# Antibody Fv substitutions against phosphinothricin acetyltransferase

On phosphinothricin acetyltransferase from Actinomycetes, this antibody Fv covers a surface made of two helices and the strands and loops beside them, where charged side chains mix with small nonpolar patches. All structures and changes in binding described here come from computation, not measurement.

Target sequence: MTSLLVRDATSADAQTCAEIYAPYVAGTAASFETDPPTPAEVARRIAVAQQHHAWLVAERDGAVLGYAYGTDWKSRPAYRWTCETSVYVADGRRGGGVGRTLYDALLARLTVRGFRTVIASMTLPNTASARLHEALGFRPVGVLSRVGWKNGRWHDVALLRCSLGPDPAETDDAPPEPS

Starting design: VH: QVQLTESGPGLVAPSQSLSITCTVSGFSLTSYSVHWVRQPPGKGLEWLVVIFFNDRKYYNSALKSRLSISKDNSKSQVFLKMNSLQTDDTAMYYCARPEPLAYWGQGTTLTVSS VL: DIELTQSPATLSVTPGDSVSLSCRASQSIIDYLHWYQQKSHESPRLLIKYTDELESGIPSRFSGSGSGTDFTLSINSVETEDFGMYFCQQSAQFPSTFGGGTKLEIK

The predicted pose of the binder on its target:
């Protein structure tokens, strides 16, 4: 059985990542974007994520099956140890462990970079995504009711949180800066 | 079929250490977390610890200084250790698999007595 | 830590009665509340997960409701095999916690 390979994305992956993402944008509320980004825009997003976070792809037999990435959660400097993560699996490839393998690798990478908290958000209902996040140790923070309008109706968003890195010291010393 | 089986020493003297093993079958420790829960005689359930597939761990706040957990994926075993046992650690000890805790072992009794 | 308070501590009923058991959380757990039954000398048995999802193989006379901090397990027309202990558990936050239990006993 050919195993799943997780690696850093490059600009060469932008076309495939855009193709994976477009159905989520055009056909669902899983993304609140309304127009699928072009491969050129996806390439720019990959470069930004690689600078301070990560953008990973999973492939098998030369085919990219999904991707996961981190971004800033909020802009104010106090948030710099916190990031937001997302995962997208190609249509027809869900349920085979691709998302979990990507997310585990992404969380490991963000831990090495010094991040301490990861936030995920998902449009409800989404039992499959909730179970994936729970299996990785995410726990719910809350539900934001009616915060997105798409496809002729309001959508609720769940927020989940996962801790990264070692337990806090008994002192309140500042954590090292993320690299 | 999913099974979990606890095994342990049964009787231990105060101040010694507990070491108990959860052996699992019907699922992989690379896919699921395993939890430990105890129940003193005639009392309620107390959650102790979880180990995730990627070795992330979370502990009962009151007991974390005395607890440790590890696993061997190839042997399908999860190991619980508790140090500095006292008589009020006497309980039935269960391991369980989540979603949430849908699968439980039969439990193993620990008695802490002189 | 999130404290779960179950009430009543004991509920005495006649078979055929309908009953409700309460579980209250010290802070919101959204819908991450699960119910277990435990009979003498047995392991706990999952009944209801995520507030209102009936576990496979559990009779439909069991149901769950609530949200946030207030949750209810309902048994419609109690049968003799239903007597025993009932526990709620939250999985919204680590450490996970259980309620103190409600004993359902024959009147």

Numbering runs sequentially along each chain and follows no antibody scheme. Each step modifies the best design so far and is compared with it.

## Light-chain Y50I

Light-chain Y50, in CDR-L2, rests against target R131 and E134 and hydrogen-bonds to E134. Under Y50I, predicted affinity moves sharply downward. The variant cannot be placed reliably on the target, so its contacts are unknown. Isoleucine lacks both the flat ring and the hydroxyl, which may explain the loss. Y50 stays.

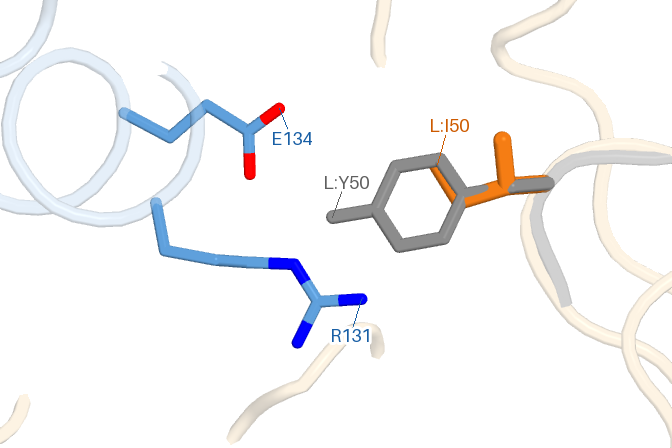
Light-chain Y50I, overlaid on the earlier design's pose near target R131 and E134, with the old side chain gray, the new one orange and target residues blue. Here and below, any dashes link polar atoms that lie close in one sampled model; a bond that most other predictions lack is treated as absent in the text.

## Heavy-chain D55G

Heavy-chain D55, in CDR-H2, has no lasting contact with the target. Swapped into the best design so far, D55G boosts predicted binding and is carried forward. Glycine makes no steady contact either, but heavy-chain Y58 gains a hydrogen bond to the backbone of target S163, while light-chain E53 loses its salt bridge with target R131. The benefit looks indirect, perhaps from a loop that bends more easily.

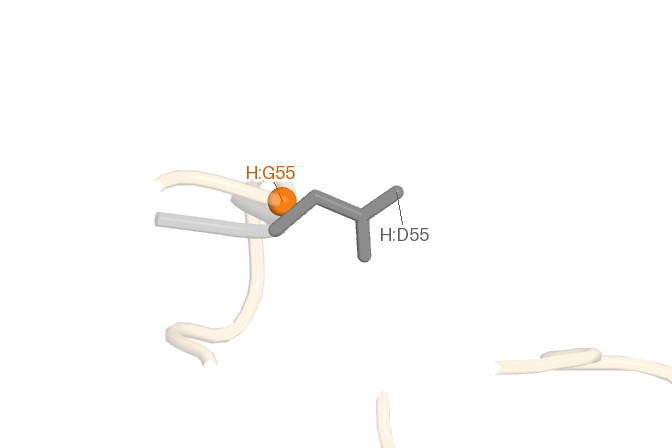
Heavy-chain D55G, with no target residue near enough to draw.

## Heavy-chain F52Y + light-chain Y50R

Heavy-chain F52, in CDR-H2, lies against target A135, L136 and G137, and light-chain Y50 engages target R131 and E134. In the model, F52Y+Y50R seems to diminish affinity greatly. No dependable pose emerges. Arginine could be repelled by R131, or the added hydroxyl could crowd the target, but the effects cannot be separated. Both are dropped.

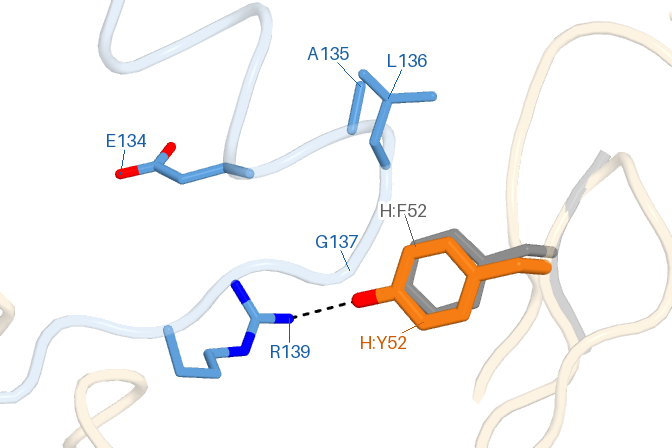
Heavy-chain F52Y near target E134, A135, L136, G137 and R139.

## Light-chain D31M

Let's talk about light-chain D31M, which replaces a CDR-L1 aspartate that has no steady target contact. It helps predicted binding and is kept. Methionine settles against target A130, as does light-chain Y32, suggesting that this spot suits a nonpolar side chain better than an acid.

The heavy chain adjusts too: R56 hydrogen-bonds to the backbone of target G165, and E99 meets target A135. Meanwhile heavy-chain T30 and F53 lose target R100, and F52 loses A135.

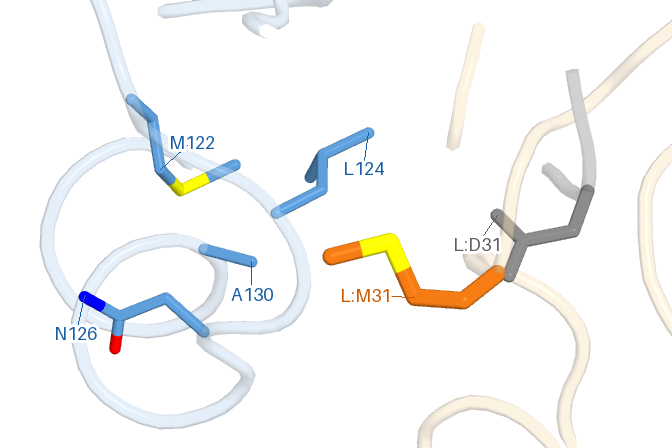
Light-chain D31M near target M122, L124, N126 and A130.

## Light-chain I30A

Light-chain I30, in CDR-L1, sits against target L124, P140 and V143. With I30A, computed affinity falls steeply. Alanine only grazes V143 and is probably too short to cover this hydrophobic patch. I30 stays.

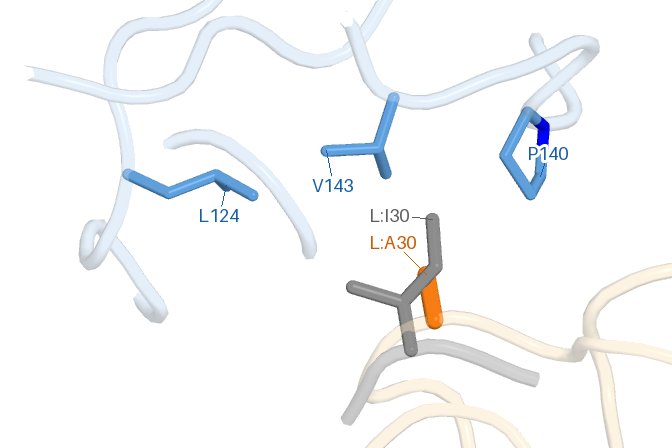
Light-chain I30A near target L124, P140 and V143.

## Light-chain Y32L

Light-chain Y32, also in CDR-L1, spans target A130, E134 and P140. Introducing Y32L severely impairs predicted binding. Leucine retains only P140, apparently lacking the ring's reach toward the helix, and is discarded.

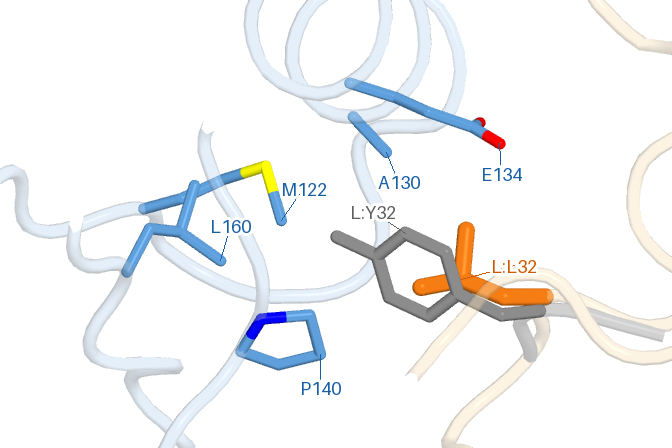
Light-chain Y32L near target M122, A130, E134, P140 and L160.

## Heavy-chain R56L

Heavy-chain R56, in CDR-H2, lies on target S163, hydrogen-bonds to the G165 backbone and forms a salt bridge with D167. R56L seems to leave predicted affinity about intact. Leucine merely brushes S163 and G165, so arginine's bonds may add little, perhaps because water competes for this loop. R56 stays.

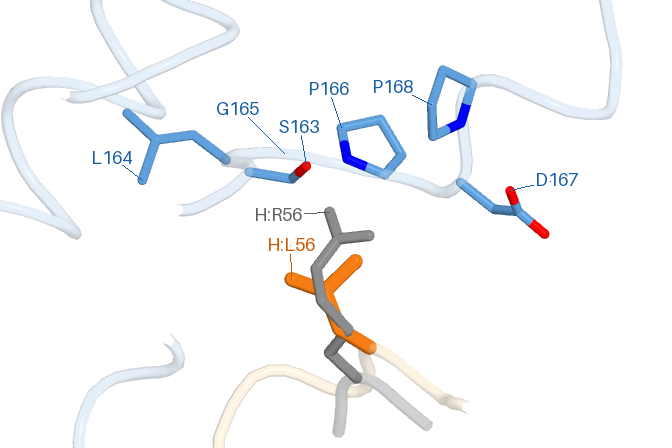
Heavy-chain R56L beside target S163 through P168.

## Light-chain F94I

Next is light-chain F94I, in CDR-L3, where the phenylalanine leans on target R139. It hardly changes predicted binding. Isoleucine scarcely reaches R139, and light-chain S91 loses its backbone hydrogen bond to that residue, so neither contact appears essential. F94 stays.

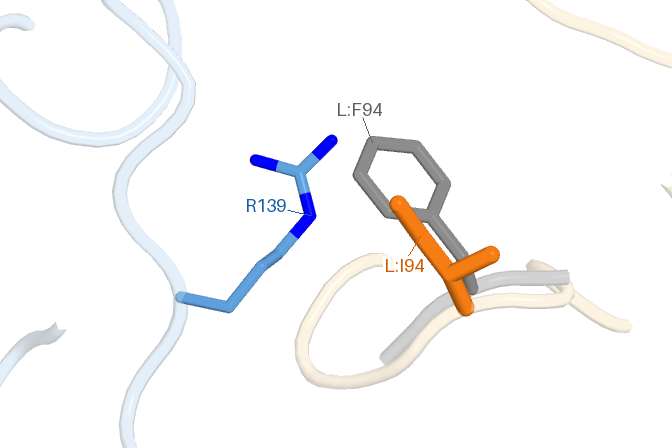
Light-chain F94I beside target R139.

## Heavy-chain S31R+F53Y

Heavy-chain S31, in CDR-H1, makes a backbone hydrogen bond to target R100, while heavy-chain F53, in CDR-H2, touches target D104 and L136. Under S31R+F53Y, predicted affinity moves upward, and both are carried forward.

R31 keeps the backbone bond and adds a salt bridge with D104, though it brings a positive charge close to R100. Y53 rests on L136 alone. The salt bridge is a plausible source of the gain, but neither substitution is tested on its own.

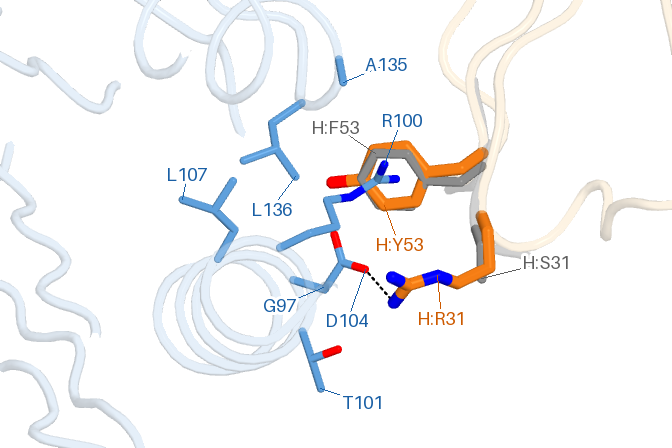
Heavy-chain S31R+F53Y near target R100, T101, D104, L107, A135 and L136.

## Light-chain Y32I

Light-chain Y32 still covers target A130, E134 and P140. Placed in the best design so far, Y32I badly impairs modelled binding. Like leucine, isoleucine holds only P140, and light-chain Y50 also stops packing against E134. Hydrophobicity alone seems insufficient here, and the ring may help seat Y50. Y32 stays.

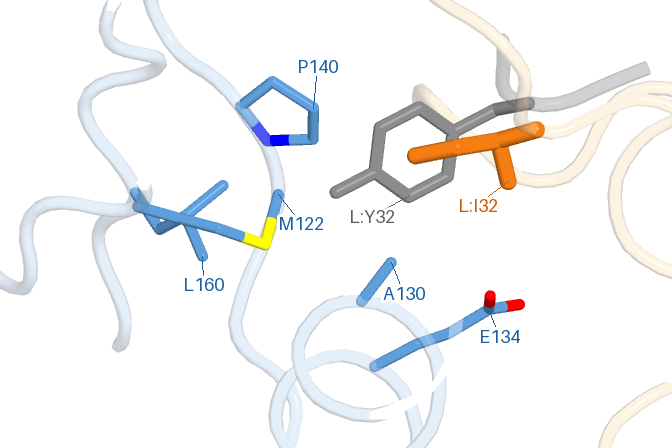
Light-chain Y32I near target M122, A130, E134, P140 and L160.

## Heavy-chain Y53Q+E99D

Heavy-chain Y53 rests on target L136, and heavy-chain E99, in CDR-H3, lies along target R131, E134 and A135. Y53Q+E99D seems to leave computed affinity roughly where it is. Q53 hydrogen-bonds to the A135 backbone, while the shorter D99 reaches only R131. Both may be tolerated, or their effects may cancel. Neither is kept.

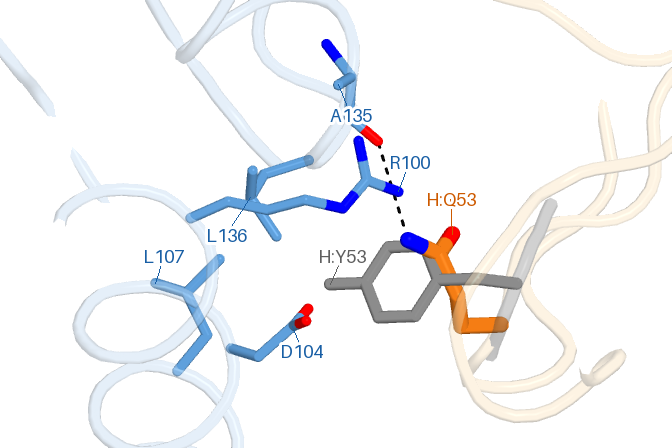
Heavy-chain Y53Q near target R100, D104, L107, A135 and L136.

## Heavy-chain R56Q

Consider heavy-chain R56Q. The arginine now touches target S163, hydrogen-bonds to the backbone of L164, G165 and P166, and pairs with D167. The substitution makes little difference to predicted binding. Glutamine keeps just the G165 bond, which, like the leucine result, suggests that this position needs no positive charge. R56 stays.

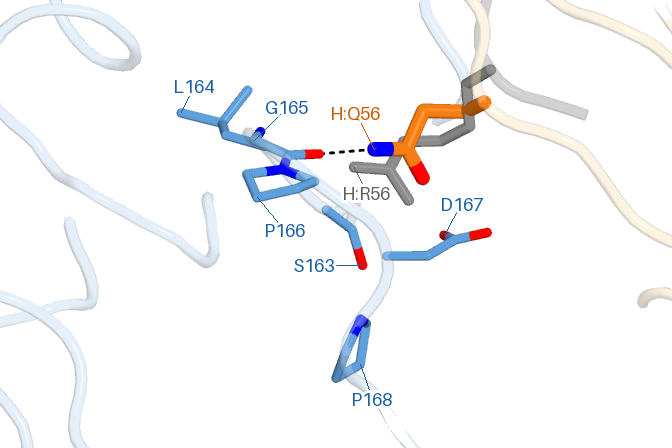
Heavy-chain R56Q beside target S163 through P168.

## Light-chain Y50H

Light-chain Y50 now lies across target T127, A130, R131 and E134, with a hydrogen bond to E134. Under Y50H, predicted affinity moves downward. Histidine keeps the bond and touches T127 and R131, but no longer packs against A130 or E134. The smaller ring probably covers too little of the helix, so Y50 stays.

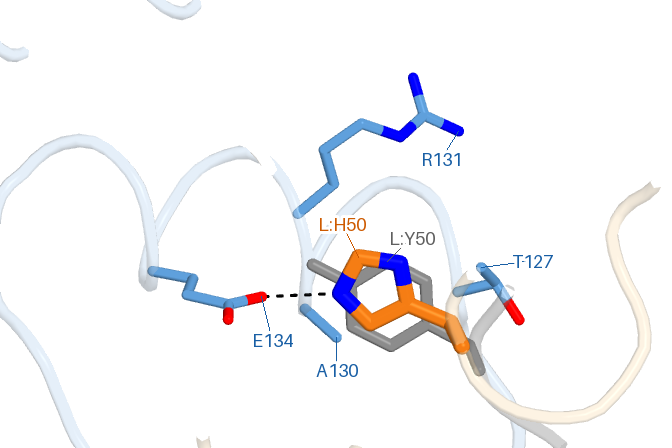
Light-chain Y50H near target T127, A130, R131 and E134.

## Heavy-chain Y53R

Heavy-chain Y53 contacts target L136. Swapping in Y53R does not appreciably alter predicted binding. Arginine touches target D104 and L136, forming a salt bridge with the former and a hydrogen bond to the latter's backbone. Light-chain E53 also meets target T127. The added contacts bring no evident gain, possibly because heavy-chain R31 already pairs with D104. Y53 stays.

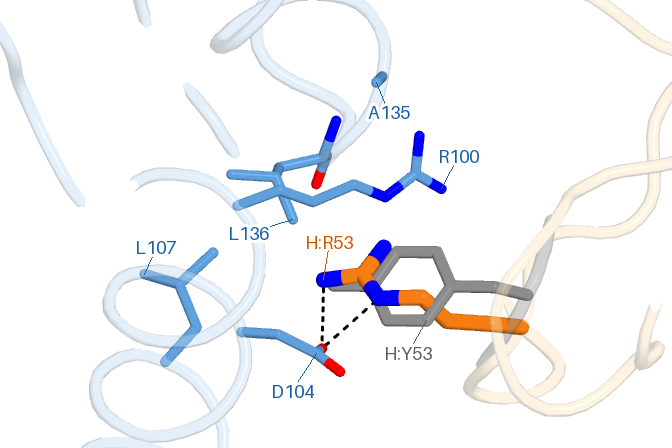
Heavy-chain Y53R near target R100, D104, L107, A135 and L136.

## Light-chain Y50N

Light-chain Y50 covers target T127, A130, R131 and E134 and hydrogen-bonds to E134. Y50N seems to diminish predicted affinity drastically. Asparagine touches only T127. Light-chain K49 now meets R131 and light-chain E53 hydrogen-bonds to T127, without making up the loss. Since histidine costs less than asparagine or isoleucine, a ring that can bond to E134 likely matters. Y50 stays.

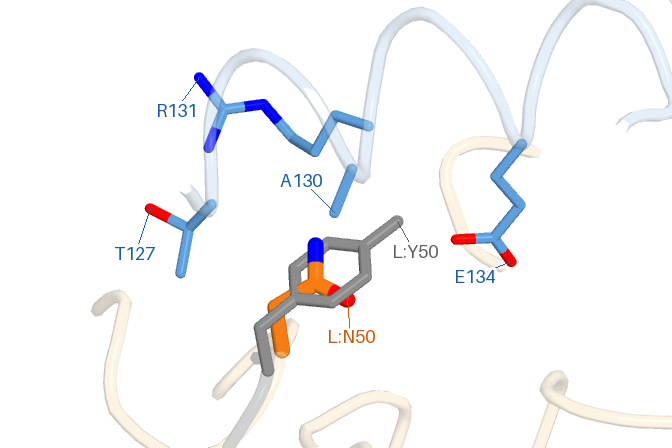
Light-chain Y50N near target T127, A130, R131 and E134.

## Heavy-chain R31H + light-chain S91G

Let's look at heavy-chain R31H with light-chain S91G. R31 pairs with target D104 and makes a backbone hydrogen bond to the like-charged R100. S91, in CDR-L3, hydrogen-bonds to target E134 and makes a backbone bond to R139. Together the substitutions hurt predicted binding.

H31 keeps the R100 bond but loses the salt bridge, and G91 only skims E134 and R139. Light-chain Y50 stops packing against E134, while light-chain E53 gains a hydrogen bond to target T127. Either substitution could be responsible, and both are dropped.

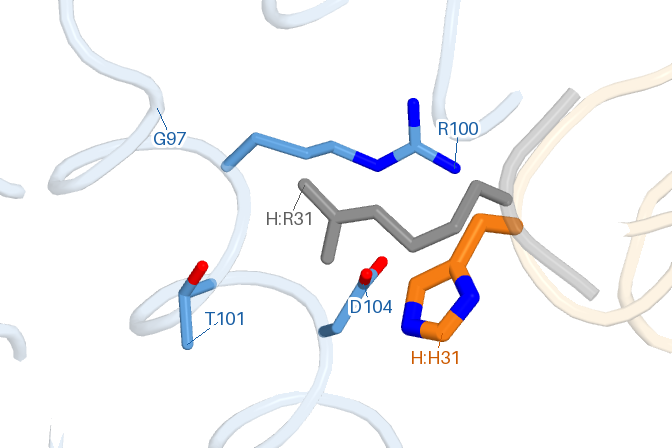
Heavy-chain R31H near target G97, R100, T101 and D104.

## The resulting design

The best design overall carries heavy-chain S31R+F53Y+D55G and light-chain D31M. It is predicted to bind far better than the starting design, with a confidently modelled interface.

Final design: VH: QVQLTESGPGLVAPSQSLSITCTVSGFSLTRYSVHWVRQPPGKGLEWLVVIFYNGRKYYNSALKSRLSISKDNSKSQVFLKMNSLQTDDTAMYYCARPEPLAYWGQGTTLTVSS VL: DIELTQSPATLSVTPGDSVSLSCRASQSIIMYLHWYQQKSHESPRLLIKYTDELESGIPSRFSGSGSGTDFTLSINSVETEDFGMYFCQQSAQFPSTFGGGTKLEIK

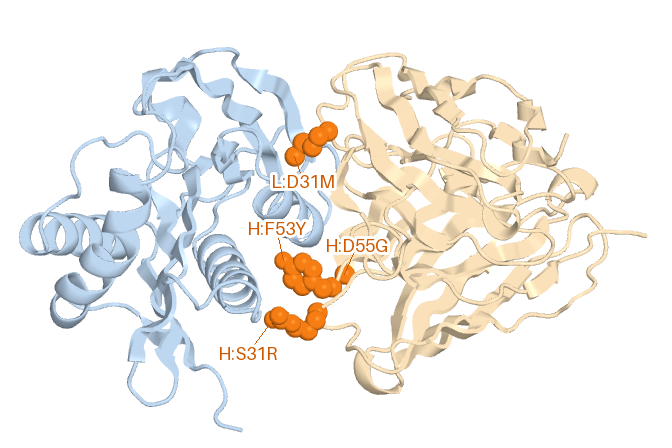
The whole final complex, with the target pale blue, the binder pale orange and side chains that differ from the start as orange spheres.

## What this target wants from a binder

The predictions favor a light-chain core over target A130, R131, E134 and P140. Light-chain Y50 supplies a broad ring and a hydrogen bond to E134, Y32 bridges the helix and P140, and I30 supplies hydrophobic bulk against target L124, P140 and V143. They also favor methionine over aspartate at light-chain 31, beside target A130.

On the heavy chain, they favor glycine at 55 and the combination of Y53 with R31, which pairs with target D104. Light-chain S91 is worth retaining for its bond to target E134, although its contribution is not isolated. Heavy-chain 53 and 56 and light-chain 94 appear tolerant, and extra polar contacts at the heavy-chain pair bring no clear predicted benefit.

The predictions argue against shortening light-chain I30, exchanging light-chain Y32 for a branched aliphatic residue, or replacing light-chain Y50 with anything tried here.